The target is a polymerase beta nucleotidyltransferase domain-containing protein from a Thermoprotei archaeon, and the chain studied here may be a single domain of it.

Target sequence: MNLERLLSSLTTEVGRLAARYGVIYALLFGSAATGGFKEYSDLDLAVMFEDGSNAALKASTLALDLEEALGVKVDVVPLNEADYVLSFEAFSTGILIHCADRSVFIEDKANAFDRFHDFQPLFERLYRRAVEGIKAAAAGNQG

The site is mostly helical. It combines a stretch near the target's C-terminus, where aromatic and aliphatic side chains lie among arginines and aspartates, with a short segment of loop and helix from earlier in the chain. The binder is a 79-residue miniprotein.

Starting binder sequence: SARAEVVRLLRELLRGPSMPSEEFVDRLLAAAEELSQEELDEAEEELLERAGGGPKARRRVEEYFRQLRRIVREVHAHR

At the start, the binder's helix 2 and the loop before it lie against the target from P121 to A130. Its helix 4 meets target D83 and Y84 and runs alongside residues from R115 to I134. All structures and effects on binding are computed, and none is measured. Each design modifies the current lead, the best-scoring sequence up to that point.

## Design 1: Q67G

The change Q67G leaves the score about where it was. In helix 4, binder Q67 rests against the rings of target Y84 and F123, whereas glycine only grazes F123. Binder E63 also ceases to sit close to the like charge of target D83. The glutamine's packing may be worth little, or its loss may be offset by reduced repulsion. The starting sequence remains the current lead.

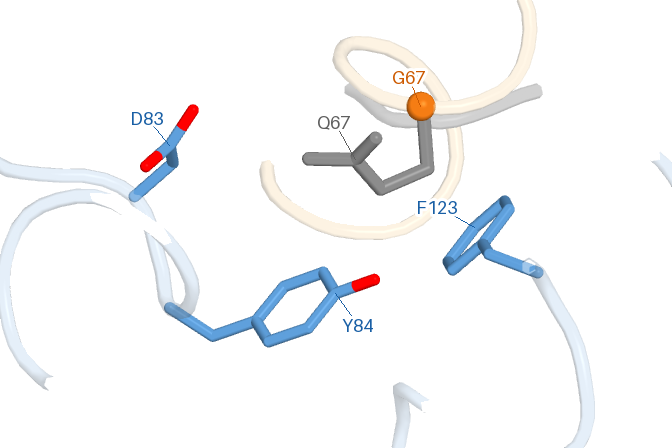
Q67G beside target D83, Y84 and F123, with the old side chain in gray, the new residue in orange and the target's residues in blue. Here and below, any dashes link polar atoms that lie close in one sampled model; the text counts only contacts that most of the models share.

## Design 2: I71P

With I71P, the design scores below the current lead. The isoleucine in helix 4 makes hydrophobic contact with target L126 and Y127, and the proline variant cannot be placed reliably on the target. Proline lacks the backbone amide hydrogen that a helix uses, so it probably disturbs helix 4 as well as removing that packing. The change is dropped.

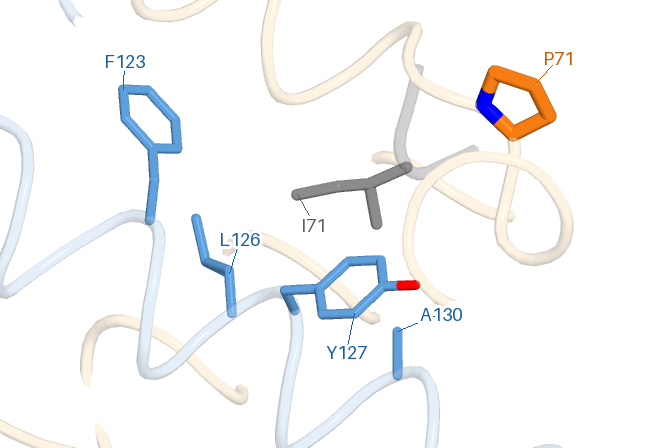
I71P laid onto the earlier design's pose, near target F123, L126, Y127 and A130.

## Design 3: Y64H

Y64H is predicted to diminish binding. Binder Y64, also in helix 4, sits against a nonpolar patch formed by target F119, L122 and F123, but with histidine the binding geometry becomes uncertain. A smaller, more polar ring plausibly covers this patch less well. Tyrosine stays.

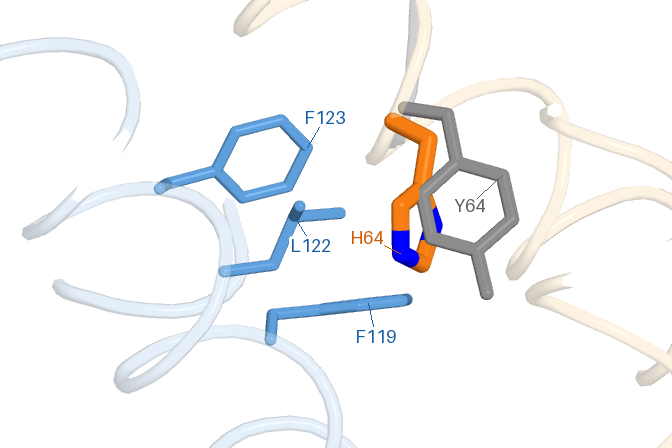
Y64H superimposed on the earlier pose, with target F119, L122 and F123.

## Design 4: R60Y

The R60Y design scores far above the current lead. Arginine at this helix 4 position forms a salt bridge with target D118 and leans on F119. Tyrosine keeps the F119 contact, hydrogen-bonds to D118, and packs against both D118 and R115. The ring seems to fit this surface more fully while still giving the aspartate a polar partner. The gain comes even though binder R59 now approaches the like charge of target R115. This design becomes the current lead.

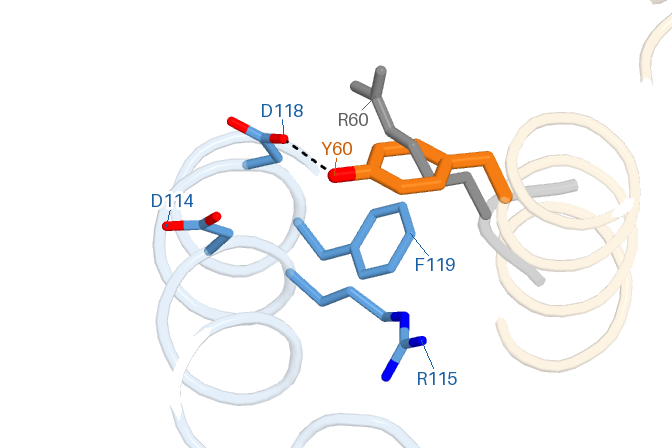
R60Y among target D114, R115, D118 and F119.

## Design 5: L29E and E63L

Together, L29E and E63L give a design that is far inferior by the score. In the current lead, L29 of helix 2 touches target L126, R129 and A130, while E63 of helix 4 contacts D83, Y84 and F119 and hydrogen-bonds to the Y84 backbone. The variant has no dependable pose. One change puts a charge on a largely nonpolar contact and the other removes a hydrogen-bond acceptor, so either or both could be responsible. Neither is kept.

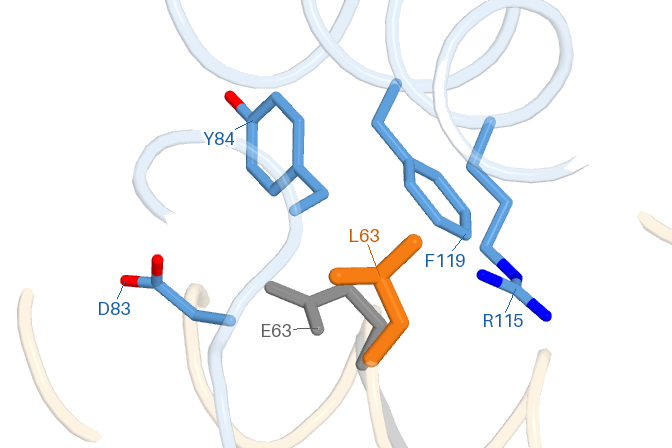
E63L laid onto the earlier pose, beside target D83, Y84, R115 and F119.

## Design 6: E62K

E62K has essentially no effect on predicted binding. Neither glutamate nor lysine at this helix 4 position holds a steady contact with the target, which may be why reversing the charge matters so little. A hydrogen bond appears between binder R66 and the backbone of target A82, without evident benefit. The current lead is unchanged.

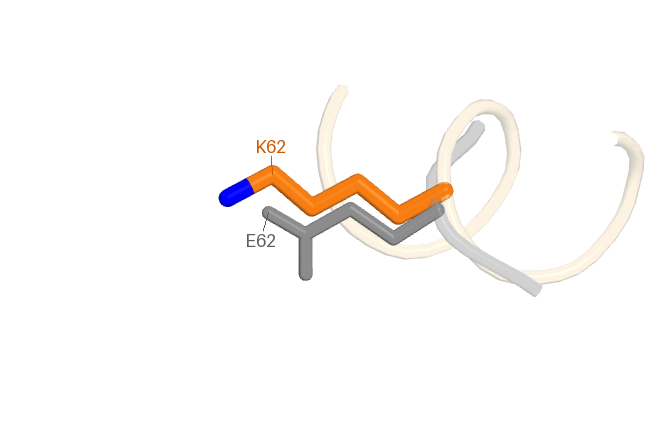
E62K on the binder, with no target residue close enough to be drawn.

## Design 7: E74M

E74M is predicted to boost binding. The glutamate, late in helix 4, only brushes target I134, whereas methionine settles against Y127, V131 and I134. These residues offer a hydrophobic surface, which a flexible nonpolar side chain can presumably cover without the cost of stripping water from a carboxylate. M74 joins Y60 in the current lead.

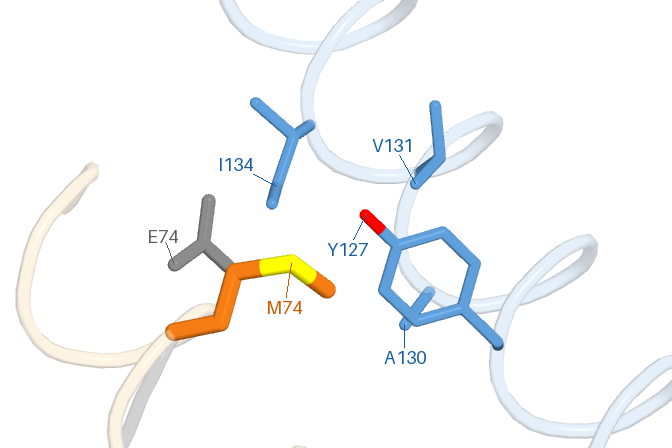
E74M facing target Y127, A130, V131 and I134.

## Design 8: Q67R

The design carrying Q67R is predicted to bind far more weakly and is set aside. Arginine contacts target Y84 and F123 just as glutamine does, although binder E63 loses its packing against target D83. This modest difference hardly explains so large a drop. Since glycine is tolerated here, the likelier cause is the added bulk or positive charge beside the two rings.

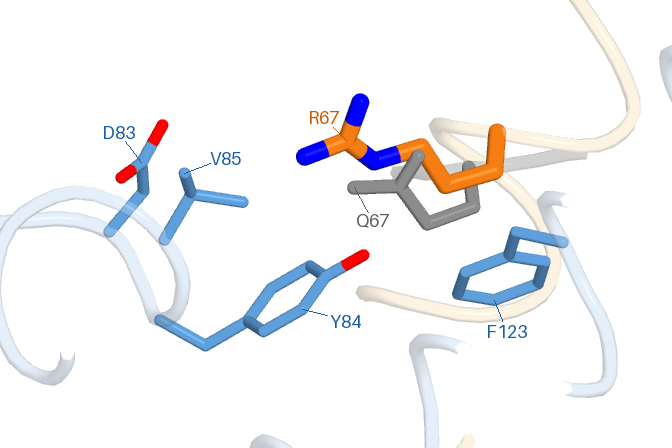
Q67R next to target D83, Y84, V85 and F123.

## Design 9: Q67K

Q67K also scores far below the current lead. The glutamine's contacts with target Y84 and F123 give way to a complex with no well-defined arrangement. Taken with the glycine and arginine results, this suggests that position 67 can spare its side chain but cannot accommodate a long, positively charged one. Glutamine is retained.

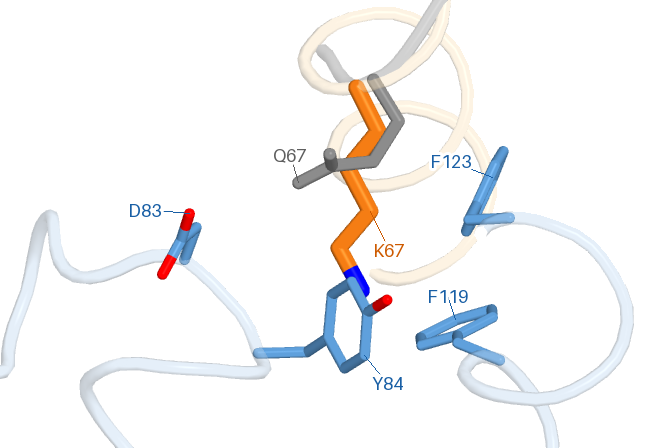
Q67K superimposed on the earlier pose, with target D83, Y84, F119 and F123.

## Design 10: Y64M

Y64M is predicted to diminish binding greatly. Where tyrosine spans target F119, L122 and F123, methionine reaches only F119. Binder E63 is no longer close to the charge of target D83, but any relief fails to compensate. As both histidine and methionine fall short, the patch appears to favor a large aromatic ring, and Y64 remains.

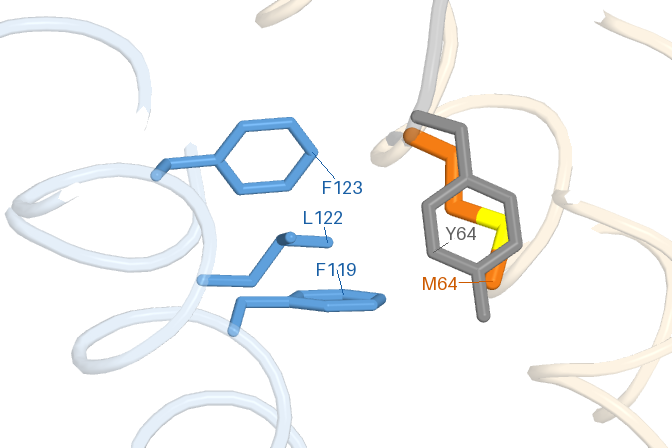
Y64M against target F119, L122 and F123.

## Design 11: P20W and E62K

The combination of P20W and E62K is superior by the score. In the binder's loop, P20 touches target L122 and makes a backbone hydrogen bond to R125. Tryptophan gives up that bond but spreads across P121, L122 and R125, while position 62 still has no lasting target contact. Nearby, binder P17, E22 and V25 gain packing against target D118, R125 and R129, respectively. Binder Y64 loses contact with target L122, and the close approach of the charges on binder E63 and target D83 disappears.

Because E62K alone is neutral in an earlier background, the broad indole ring is the likelier source of the gain, although P20W is not tested alone. Both changes pass into the current lead.

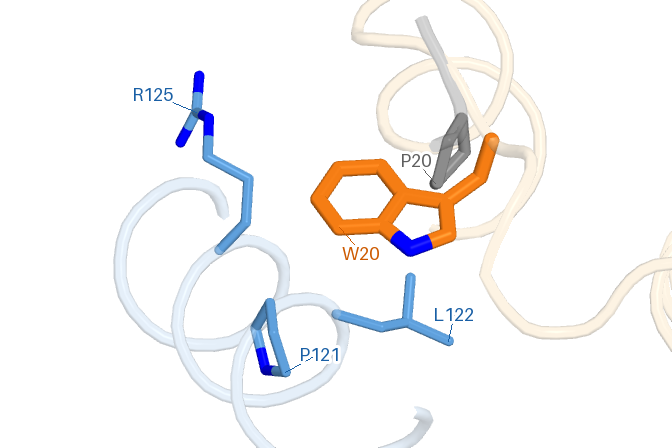
P20W beside target P121, L122 and R125.

## Design 12: H78N

With H78N, the design scores about level with the current lead. Histidine and asparagine both touch target I134 from the end of helix 4, so this peripheral contact seems not to need a ring. Binder R59 also gains a hydrogen bond to the backbone of target L79, to no net advantage. The change is not adopted.

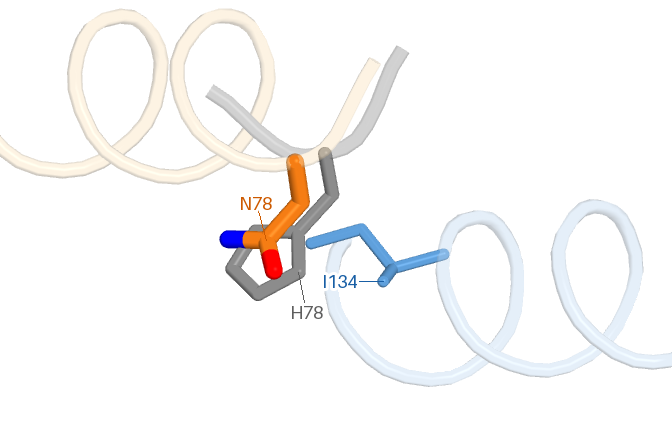
H78N next to target I134.

## Design 13: E63R

E63R makes the design far inferior by the score. The glutamate is lodged against target D83, Y84 and F119, and no reliable placement emerges for the arginine variant. A positive charge might look attractive beside D83, but the longer side chain may not fit, or may be repelled by target R115, which pairs with E63 in the starting complex. The current lead keeps E63.

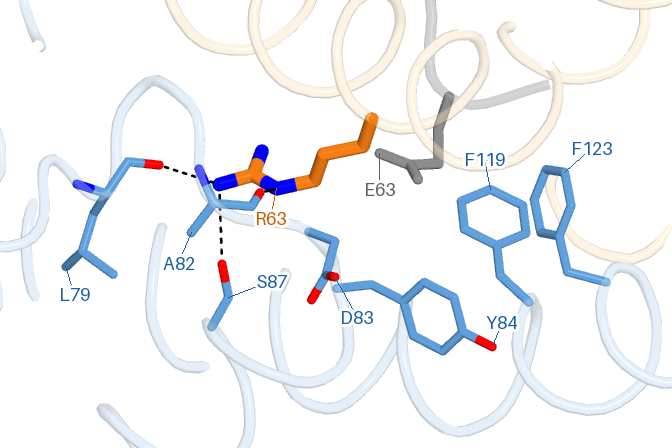
E63R laid onto the earlier pose, among target residues including D83, Y84, F119 and F123.

## Design 14: E22R and K56M

A design with both E22R and K56M is predicted to bind more weakly. Binder E22, in helix 2, packs against target R125 and forms a salt bridge with it, whereas arginine brings two positive charges together. At binder position 56, methionine turns a glancing contact with target N111 into packing. A salt bridge between binder R70 and target D83 is also lost. Repulsion at R125 is a plausible cause, but the two changes cannot be separated, and both are discarded.

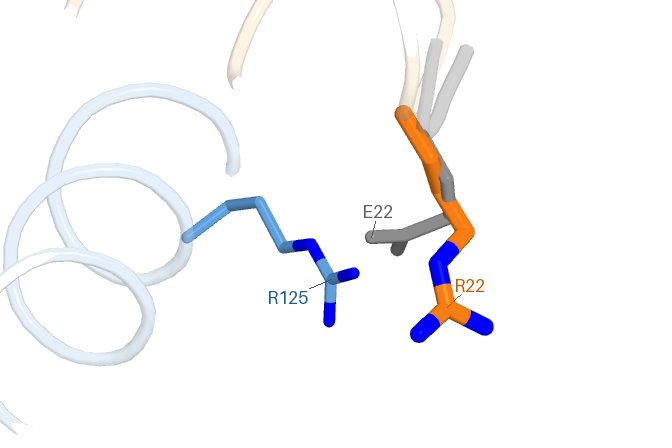
E22R beside target R125.

## Design 15: E22N

E22N leaves predicted binding about the same. Asparagine replaces the glutamate's packing and salt bridge at target R125 with a hydrogen bond. A neutral polar partner seems to serve equally well, perhaps because salt bridges accessible to water often contribute little net energy. The current lead stands.

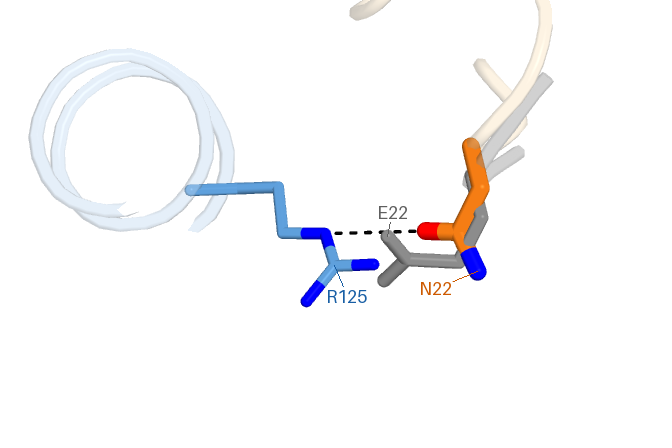
E22N with target R125.

## Design 16: Y60R

The reversion Y60R scores far below the current lead. Arginine recovers its salt bridge with target D118 and still touches F119, but lacks the tyrosine's packing against R115 and D118. Binder R59 also loses its packing with target R115, and a new contact between binder F24 and target L122 does not make up the difference. The result mirrors design 4, supporting the inference that a ring with a hydrogen bond suits this spot better than a charge pair. Y60 is kept.

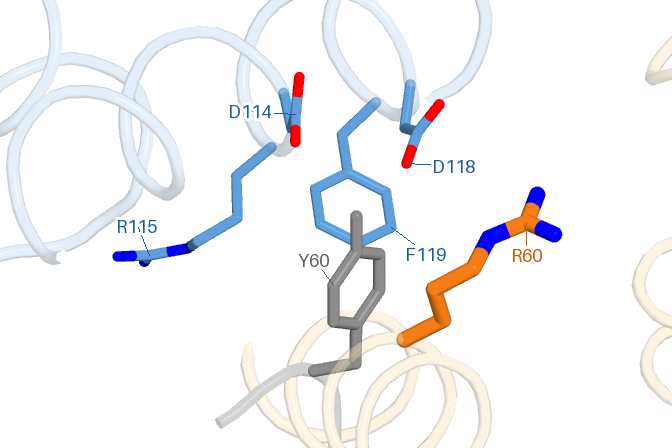
Y60R among target D114, R115, D118 and F119.

## Design 17: M74F

M74F is neither superior nor inferior by the score. Phenylalanine covers target Y127, V131 and I134, just as methionine does. Given that glutamate scores lower, this patch appears to reward a sizeable nonpolar side chain, whether aromatic or not. Methionine stays in the current lead.

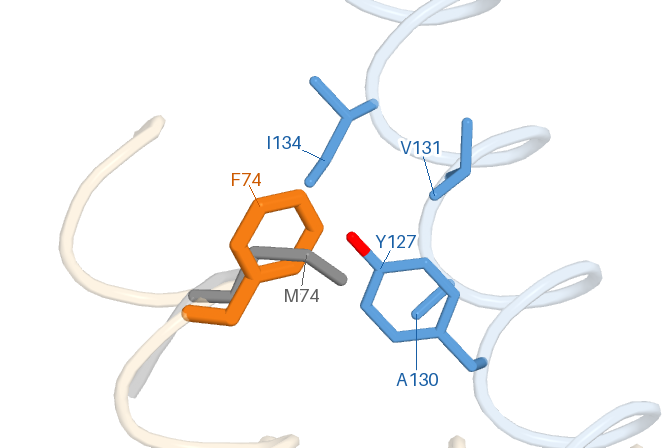
M74F facing target Y127, A130, V131 and I134.

## Design 18: E22L

The E22L design scores on a par with the current lead. Leucine still lies against target R125 but cannot form the salt bridge. Together with E22N, this suggests that the negative charge at position 22 is dispensable. The change is not carried forward.

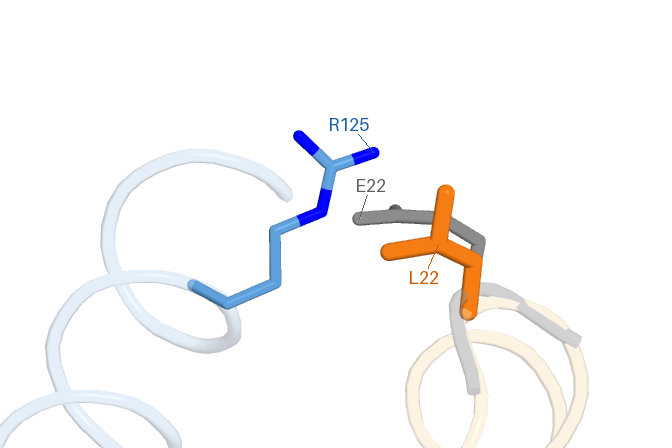
E22L alongside target R125.

## The final design and what the target favors

The best design overall is design 11, which carries P20W, R60Y, E62K and E74M. It scores far above the starting binder, and its interface is predicted with confidence.

Final binder sequence: SARAEVVRLLRELLRGPSMWSEEFVDRLLAAAEELSQEELDEAEEELLERAGGGPKARRYVKEYFRQLRRIVRMVHAHR

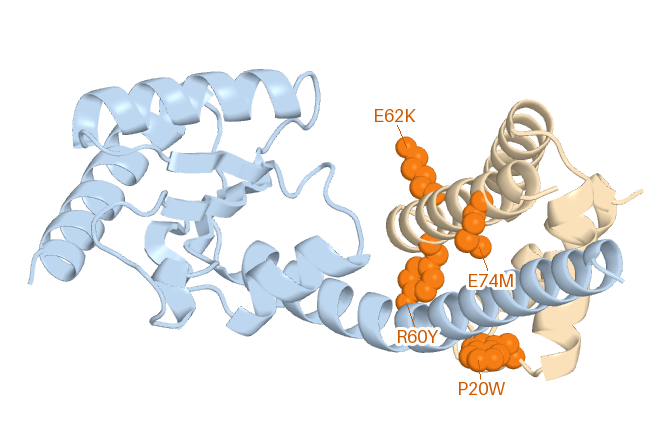
The whole final complex, with the target in pale blue, the binder in pale orange and the side chains that differ from the start as orange spheres.

The predictions favor broad aromatic and hydrophobic coverage of the target's helical surface, chiefly from the binder's helix 4. The clearest preference is for tyrosine at position 60, packing against target R115, D118 and F119 and hydrogen-bonding to D118. Position 64 favors a large aromatic ring against target F119 and F123, and position 74 a sizeable nonpolar residue, methionine or phenylalanine, against Y127, V131 and I134. In the loop, tryptophan at position 20 probably adds useful coverage of target P121, L122 and R125. Binder V25, L28, L29 and I71 complete the packing around target L126, R129 and A130, and binder D26 pairs with R129, although their individual contributions are largely untested.

The modelled interface tolerates asparagine or leucine at binder position 22, either charge at 62, glycine at 67 and asparagine at 78. The predictions argue against long, positively charged residues at 67, arginine at 60 or 63, histidine or methionine at 64, and proline within the helix at 71. They also caution against glutamate at 29, leucine at 63 and arginine at 22, with less certainty because each is tested only alongside another change.